The target was a peroxiredoxin from Thiotrichaceae, and the binder an antibody Fv. The site combined loops with adjoining helices, offering both hydrophobic and charged side chains.

Target sequence: MTTHTSKNDDNPPKKRRWLRWLLEALVILAIIFGVRTWQQRGMLEGEAPDFERTVLSGEVIHLDDYRGKPVLLHFWASWCPMCELEQSSITGIANDWKVITIAFQSGGTEEVQRYMERKGITEWVTVVDEDGSLANQYGIKGVPTSYVLDEEGMIRFREVGLTSGWGLRLRLWMADWLV

Starting design: VH: DVQLQESGPSLVKPSQTLSLTCSVTGDSINSGRWSWIRKFPGNRLEYMGYVISSGLTYYNPSLKSRISITRDTSKNQYYLDLNSVTTEDTATYYCANDTVGYWGQGTLVTVSA VL: DIVLTQSPATLSVTPGNSVSLSCRASQSVELLLHWYQQKSHESPRLLIKYATTLQSGIPSRFRGRGRGTRFRLSINSVETEDFGMYFCQQIDIETSTFGGGTKLEIK

A model of the two together, with the target as the first chain:
């Protein structure tokens, strides 16, 4: 004969407690979603604008050449502290995924190359956007900013500000999986 | 080796404009951010602002109405203009690239009638 | 605006002992915090960039730790050349501020 556990005789408000937790979760999600929507206002949606640019190696690249797999477009600047914190993460991602980086208003080819040599990121595929015209075409409001494209060149995720390397990898996996 | 050198007057009268020049050697100011920072008597540091190669600037809000930071990439120099100075602007002024850690030696500017 | 509060304001230590300096931010700055040393009549010298990374040429007795709002600079076995002012700096694109400093002096 098992002894009855004495607890509060009132039926614990498990449904109310569960509903309260659901409401709290929904409020938190709504706040997160609202903040992200505000941060992403004016960023591009849909098919990524095509571009043809010469990268630091001298090769001419066309964004359409990167179809068939997800692509990370990463906008950064040599004057951007947050961008420097992300360098190791971006480098690691570039080992596993296609990454094009865009050096926003960081000087010309020589200055960007010298900066990248100093920071040990010379393996990056990098477009120099000295006047910011490519950033403007993409609606970039600040750096760092990343676009995750799927294999068809569609923008699936847009991230403004410091983003974790795992967060970007997850988005690339999701873009790959969705197709 | 990168060197930054401040130059300009050491004495400025109240209500005038304080104008300083930073000469940079060993690196191009066409990349990175190039700052002015001042240290008041009593060891308080204040970040004043910076300029990047495009001419875009970011200023400390407390100085925004009085400050101008400009650059001349052909001379590899950048400049500070601080308008309408008072004795409270007496400080040692540094030019710096503070994301990399390059600092000038500093120049003391005294604002006194 | 992000306020950096350094404590203590003055720290007296006998050479050979170890110390820890504190910097607290009014809101999260993640890892965007630098530590500087400034001796009398010298320019600030960058010791630790981005909270934990030892700047090239700085002795390994200096160590930084922290993330978010609480940061510490540790100096193992303080040497006589280590006395002076120490500042933390929050560094970001639009905002940058300095702490009020900690004076490290001989006991």
């Amino acid at each position: 004969m098992t002894t009855h556990t004495s607890k509060n005789d009132d039926n614990p408000p498990k449904k109310r407690r569960w509903l309260r937790w659901l409401l709290e979760a929904l409020v938190i999600l709504a706040i997160i979603f609202g903040v992200r929507t505000w941060q992403q206002r004016g960023m591009l949606e849909g098919e990524a604008p095509d571009f043809e640019r010469t990268v630091l190696s001298g090769e001419v690249i066309h964004l359409d050449d990167y179809r068939g797999k997800p692509v990370l477009l990463h906008f950064w600047a040599s004057w951007c502290p947050m961008c420097e914190l992300e360098q190791s993460s971006i480098t690691g991602i570039a080992n596993d995924w296609k990454v094009i980086t865009i050096a926003f208003q960081s000087g010309g080819t020589e200055e960007v190359q010298r900066y990248m040599e100093r920071k040990g990121i010379t393996e990056w595929v990098t477009v120099v956007d000295e006047d910011g015209s490519l950033a403007n075409q993409y609606g970039i409001k600040g750096v760092p900013t990343s676009y995750v494209l799927d294999e068809e060149g569609m923008i699936r995720f847009r991230e403004v500000g410091l983003t974790s390397g795992w967060g970007l990898r997850l988005r690339l996996w999701m873009a790959d999986w969705l197709v | 080796d990168v060197q930054l050198q401040e130059s300009g007057p050491s004495l400025v009268k109240p209500s005038q404009t304080l104008s300083l020049t930073c000469s940079v050697t060993g690196d191009s100011i066409n990349s990175g951010r190039w700052s002015w920072i001042r240290k008041f008597p009593g060891n308080r540091l204040e970040y004043m602002g910076y300029v990047i190669s495009s001419g875009l600037t970011y200023y400390n809000p407390s100085l925004k109405s009085r400050i101008s930071i400009t650059r001349d990439t052909s001379k590899n120099q950048y400049y500070l203009d601080l308008n309408s100075v008072t004795t409270e602007d007496t400080a040692t002024y540094y030019c710096a690239n503070d994301t990399v850690g390059y600092w000038g030696q500093g120049t003391l500017v005294t604002v006194s009638a | 605006d992000i306020v950096l509060t350094q404590s203590p304001a003055t720290l007296s230590v006998t050479p050979g002992n170890s110390v820890s300096l504190s910097c607290r931010a009014s809101q999260s700055v993640e890892l965007l915090l630098h530590w500087y040393q400034q001796k009398s009549h010298e320019s600030p010298r960058l010791l630790i960039k981005y909270a934990t990374t030892l700047q090239s040429g700085i002795p390994s007795r200096f160590r930084g730790r922290g993330r978010g709002t609480r940061f510490r600079l540790s100096i193992n076995s303080v040497e006589t050349e280590d006395f002076g002012m120490y500042f933390c700096q929050q560094i970001d694109i639009e905002t940058s501020t300095f702490g009020g400093g900690t004076k490290l002096e001989i006991k």

Numbering is sequential along each chain. H: and L: mark the binder's heavy and light chains, and unprefixed residues belong to the target. Every structure and effect described here was computed, not measured.

At the start, CDR-H1 lay along Ser78, Trp79, Ser106, Gly107 and Glu111, with H:Asp27 forming salt bridges to Arg114 and Arg118. The light chain covered Pro81, Met82, Glu84 and Leu85.

Step 1 replaced H:valine 100 with tryptophan in CDR-H3, where the valine had made no steady target contact. The result was a tighter predicted binder and became the best design so far. H:Trp100 packed against Ser78, Tyr115 and Arg118 and hydrogen-bonded to the Ser78 backbone, while H:Ser28 gained packing on Glu111. The large indole probably reached a surface that valine could not.

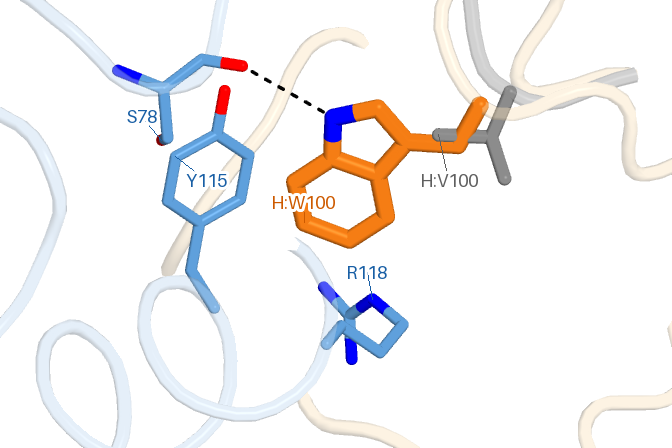
H:Valine 100 to tryptophan beside Ser78, Tyr115 and Arg118, with the old side chain gray, the new one orange and target residues blue. Throughout, dashed lines are the polar contacts of just the one model drawn; the discussion ignores those that don't recur across predictions.

Step 2 changed H:serine 31 to arginine in CDR-H1. The serine had hydrogen-bonded to Ser78 and the Ser106 backbone and rested against Glu111. The variant was predicted to grip far less firmly than the best design so far and was dropped. It had no reliable placement on the target. A long, positive side chain plausibly fitted poorly in this close space near Arg114 and Arg118.

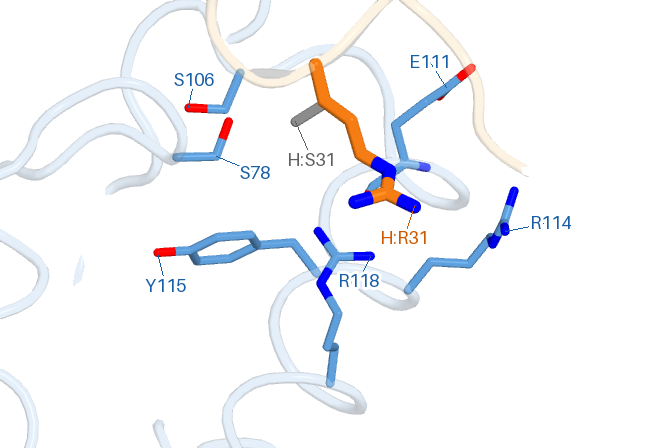
H:Serine 31 to arginine with Ser78, Ser106, Glu111, Arg114, Tyr115 and Arg118.

Step 3 combined H:serine 28 to tyrosine, H:arginine 33 to glutamine and L:leucine 32 to phenylalanine. The old residues had touched Glu111, Trp79, and Pro81 with Met82, respectively. Introduced into the best design so far, they produced a large loss in predicted binding and were discarded. The binding arrangement became uncertain, and no single replacement could be blamed.

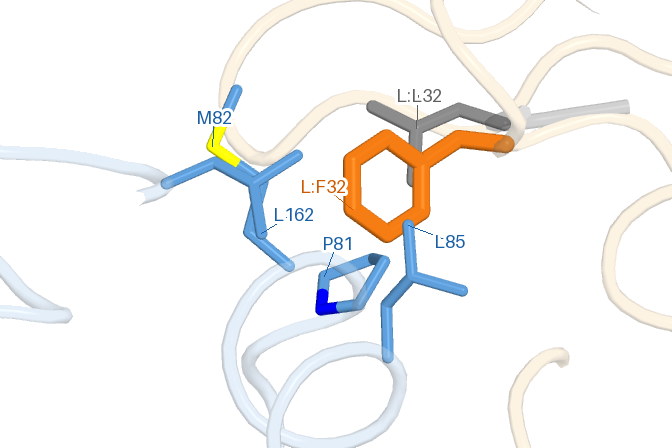
L:Leucine 32 to phenylalanine, overlaid on the earlier pose, with Pro81, Met82, Leu85 and Leu162.

Step 4 changed H:serine 53 to glycine and H:leucine 56 to glutamine in CDR-H2, plus L:isoleucine 91 to leucine in CDR-L3. H:Ser53 had grazed Gln105 and Gly107, H:Leu56 had no lasting contact, and L:Ile91 had brushed Pro81. Together the replacements increased predicted affinity, and all were carried forward. L:Leu91 now packed on Pro81, H:Gln56 just reached Gln105, and H:Gly53 made no steady contact. A better hydrophobic fit to the proline ring was one possible reason, but this step could not apportion credit.

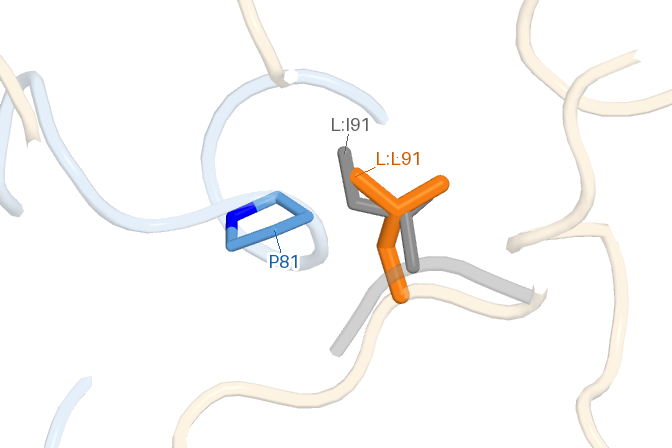
L:Isoleucine 91 to leucine beside Pro81.

Step 5 replaced L:leucine 31, which packed on Leu85 from CDR-L1, with threonine. Once this was introduced, the design became a much weaker predicted binder, so leucine stayed. Threonine scarcely reached Leu85, and the hydrogen bonds from H:Ser31 and H:Trp100 to the target also disappeared. The shorter, more polar side chain may have removed a hydrophobic support that positioned the whole Fv.

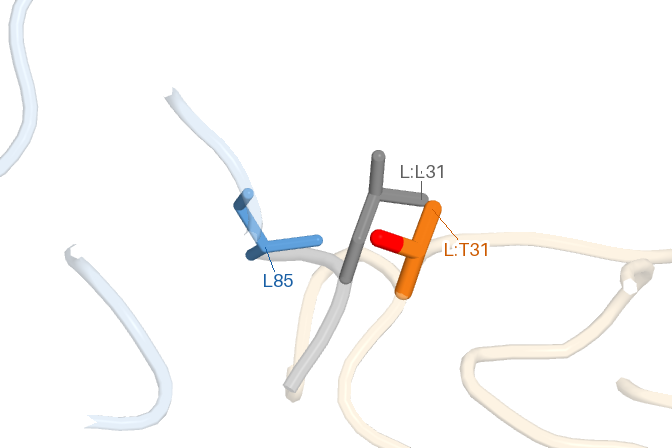
L:Leucine 31 to threonine beside Leu85.

Step 6 combined H:asparagine 30 to isoleucine, H:arginine 33 to glutamate and L:glutamate 30 to threonine. H:Asn30 had shared a backbone hydrogen bond with Gly107 and both bonded to and packed on Glu111. H:Arg33 had lain against Trp79, and L:Glu30 against Leu162. The resulting binder was predicted to be far looser than the best design so far and was set aside. No dependable complex emerged. Losing the polar amide or reversing the charge beside Trp79 could each have contributed.

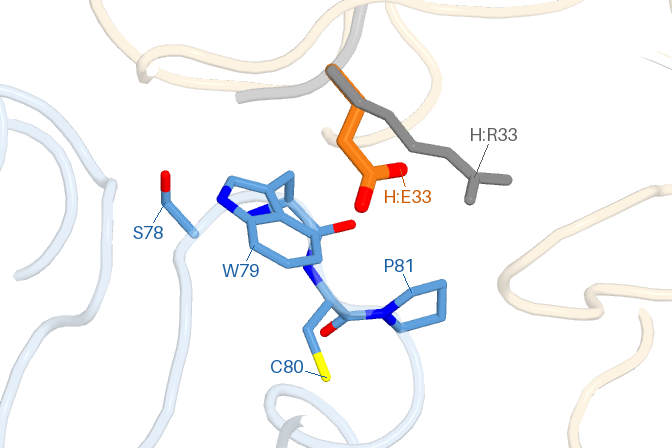
H:Arginine 33 to glutamate, overlaid on the earlier pose, with Ser78, Trp79, Cys80 and Pro81.

Step 7 reverted H:glutamine 56 to leucine, where the glutamine had lightly touched Gln105. This yielded a binder expected to grip about as firmly, and glutamine was retained. Leucine made no stable contact. The gain in step 4 therefore probably came from H:Gly53, L:Leu91 or both.

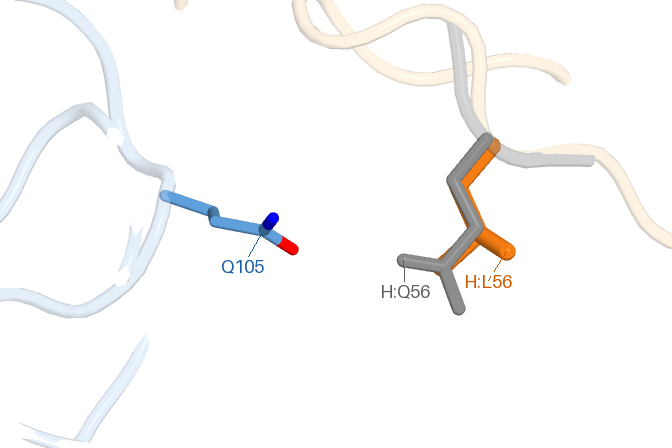
H:Glutamine 56 to leucine near Gln105.

Step 8 changed H:arginine 33 to tryptophan, L:lysine 49 to histidine and L:tyrosine 50 to histidine. H:Arg33 had packed on Trp79. The framework residue L:Lys49 had formed a salt bridge with Glu84, though close to the like-charged Lys119. L:Tyr50, in CDR-L2, had covered Pro81, Glu84 and Leu85 and hydrogen-bonded to Glu84. The set produced a large loss in modelled binding and was not kept. The Fv had no well-defined position. Shorter, mostly neutral histidines might have served Glu84 poorly, but their effect was inseparable from the heavy-chain replacement.

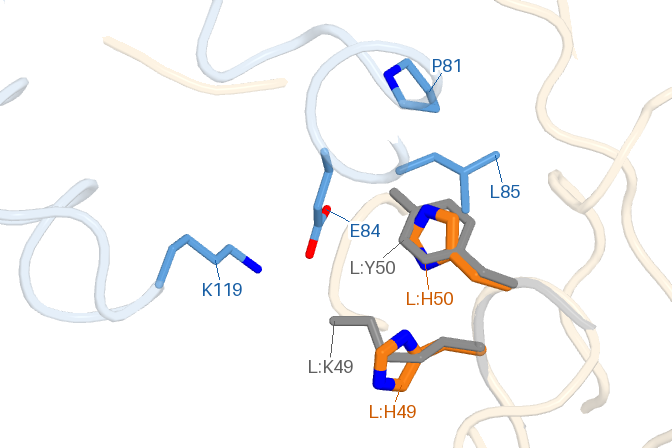
L:Tyrosine 50 to histidine and L:lysine 49 to histidine, overlaid on the earlier pose, with Pro81, Glu84, Leu85 and Lys119.

Step 9 replaced L:aspartate 92, a CDR-L3 residue without steady target contact, with glycine. The change did not appreciably alter predicted affinity, and aspartate remained. Glycine did not engage the target either, suggesting that this side chain contributed little.

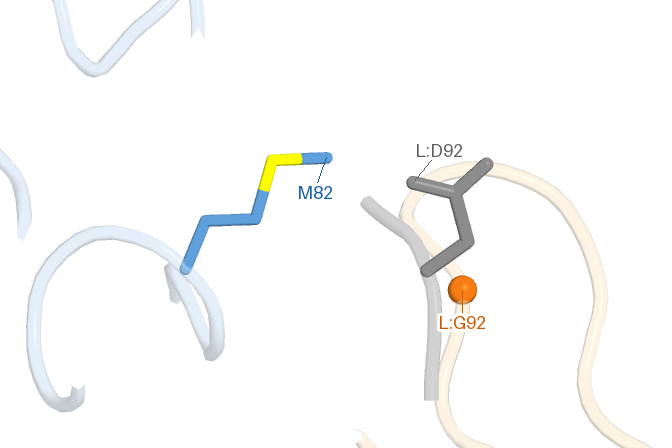
L:Aspartate 92 to glycine near Met82.

Step 10 changed L:leucine 91, which packed on Pro81, to phenylalanine. The design became neither clearly tighter nor weaker in the prediction, so leucine was kept. Phenylalanine also packed on Pro81. Either hydrophobic side chain apparently covered the proline adequately.

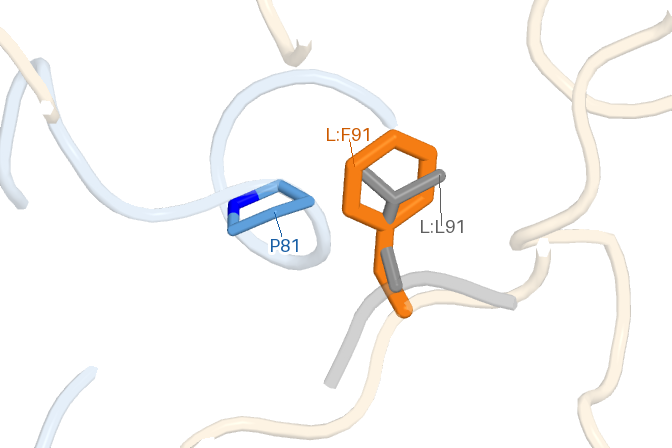
L:Leucine 91 to phenylalanine beside Pro81.

Step 11 evaluated H:arginine 33 to leucine alone, at the CDR-H1 position resting on Trp79. The result was a far looser predicted binder, and arginine stayed. Leucine still packed on Trp79, but L:Ile93 lost that contact and H:Trp100 lost its hydrogen bond to Ser78. New packing by H:Ser54 on Gln105, H:Thr99 on Tyr115 and H:Trp100 on Lys119 did not compensate. Arginine's length and flat, positive tip may have suited the indole in a way simple hydrophobic contact did not. Losing it could also have contributed in steps 3, 6 and 8.

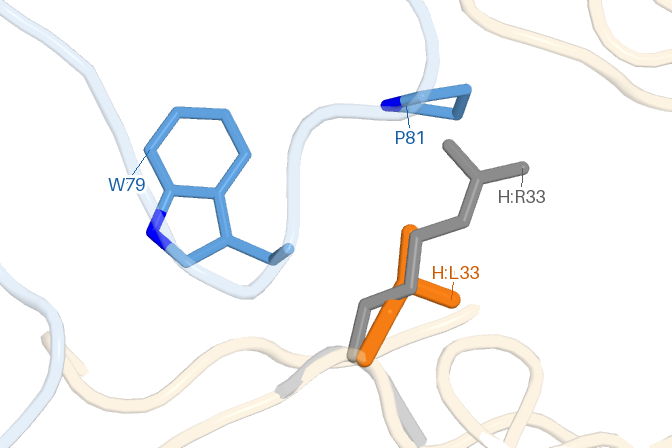
H:Arginine 33 to leucine with Trp79 and Pro81.

Step 12 replaced H:tyrosine 102, which grazed Arg118 from CDR-H3, with glutamate. The variant was predicted to grip about as firmly as the best design so far and was not adopted. Despite its complementary charge, glutamate made no steady contact. H:Thr99 gained a hydrogen bond to the Ser78 backbone as H:Trp100 lost its own, and they picked up packing on Tyr115 and Lys119, respectively. These shifts may have balanced out.

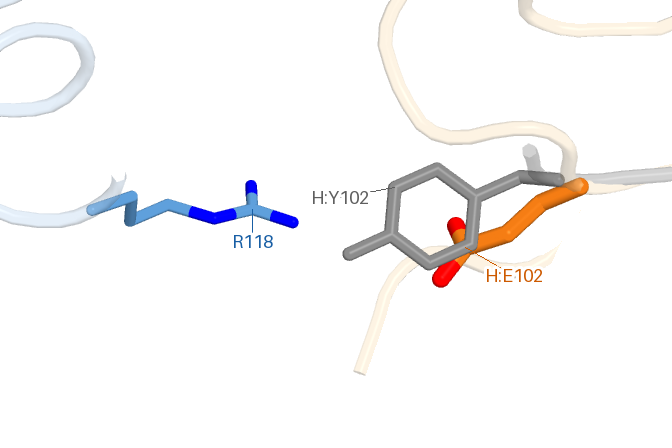
H:Tyrosine 102 to glutamate near Arg118.

Step 13 changed H:glycine 32 to tryptophan in CDR-H1, where the glycine backbone had hydrogen-bonded to Ser78. This produced a large loss in predicted binding, and glycine remained. The new residue kept that bond and packed on Tyr115 and Lys119. However, H:Trp100 lost both its Tyr115 packing and its Ser78 bond, and H:Ser31 no longer packed on Glu111. The two tryptophans probably competed for the same space.

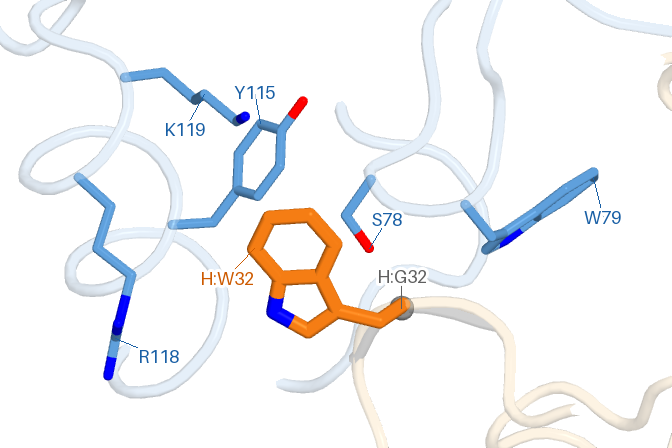
H:Glycine 32 to tryptophan with Ser78, Trp79, Tyr115, Arg118 and Lys119.

Step 14 replaced H:serine 31 with glycine, at the position bonded to Ser78 and Ser106 and packed on Glu111. Predicted affinity was essentially unaltered, and serine was retained. Glycine only skimmed Ser78, Ser106, Gly107 and Glu111. Taken with the arginine result, this suggested that small size mattered more here than serine's hydrogen bonds.

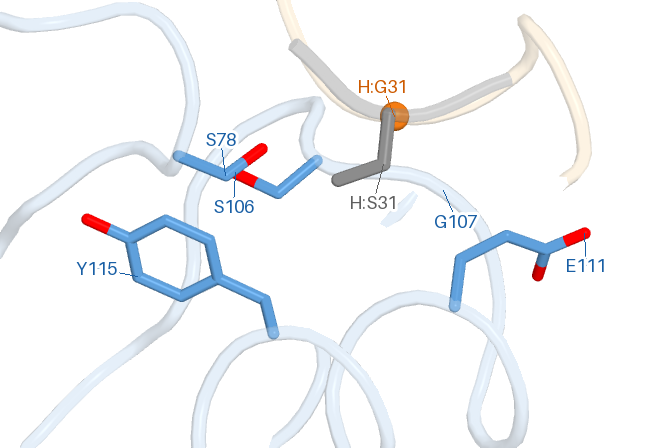
H:Serine 31 to glycine with Ser78, Ser106, Gly107, Glu111 and Tyr115.

Step 15 changed H:serine 54, which lightly touched Gln105 from CDR-H2, to proline. The design became a tighter predicted binder, and the replacement was kept. Proline packed on Gln105 and H:Asp27 added packing on Arg114, although L:Ile93 came away from Trp79. The ring probably supplied more contact surface and may have stiffened the loop.

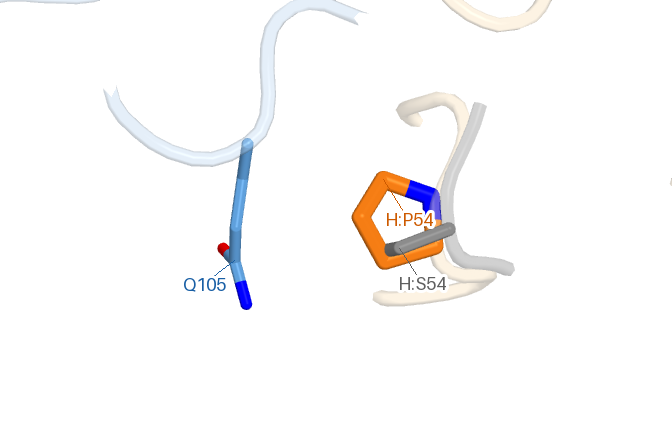
H:Serine 54 to proline beside Gln105.

The best design overall carried H:Gly53, H:Pro54, H:Gln56, H:Trp100 and L:Leu91. It was predicted to bind far better than the start, with a confidently modelled interface.

Final design: VH: DVQLQESGPSLVKPSQTLSLTCSVTGDSINSGRWSWIRKFPGNRLEYMGYVIGPGQTYYNPSLKSRISITRDTSKNQYYLDLNSVTTEDTATYYCANDTWGYWGQGTLVTVSA VL: DIVLTQSPATLSVTPGNSVSLSCRASQSVELLLHWYQQKSHESPRLLIKYATTLQSGIPSRFRGRGRGTRFRLSINSVETEDFGMYFCQQLDIETSTFGGGTKLEIK

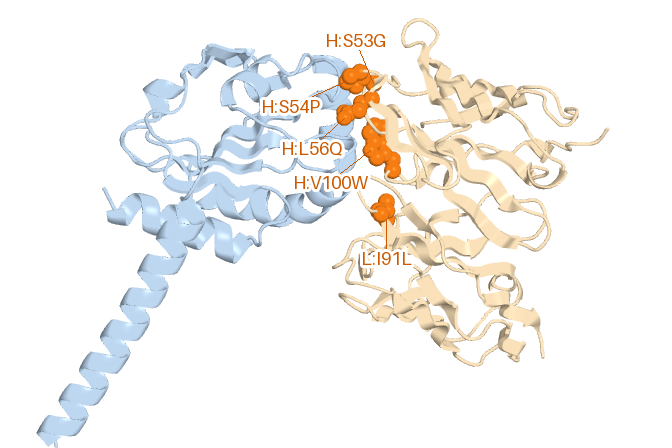
The final complex, with the target pale blue, the binder pale orange and side chains differing from the start as orange spheres.

For this target, the predictions favored tryptophan at H:100 against Ser78, Tyr115 and Arg118, proline at H:54 against Gln105, and arginine at H:33 against Trp79. They favored a small residue at H:31 and glycine at H:32, letting CDR-H1 lie close to Ser78. The light chain was best served by hydrophobic cover: leucine at L:31 for Leu85, and leucine or phenylalanine at L:91 for Pro81.

The remaining contacts looked worth preserving, though none was tested alone: H:Asp27 with Arg114 and Arg118, H:Ser28 and H:Asn30 with Glu111, H:Ile52 with Trp79, L:Leu32 with Pro81, Met82 and Leu85, and L:Lys49 and L:Tyr50 with Glu84. H:56, H:102 and L:92 tolerated the alternatives tried. The predictions argued against bulk at H:31 or H:32, giving up H:Arg33, and a short polar residue at L:31.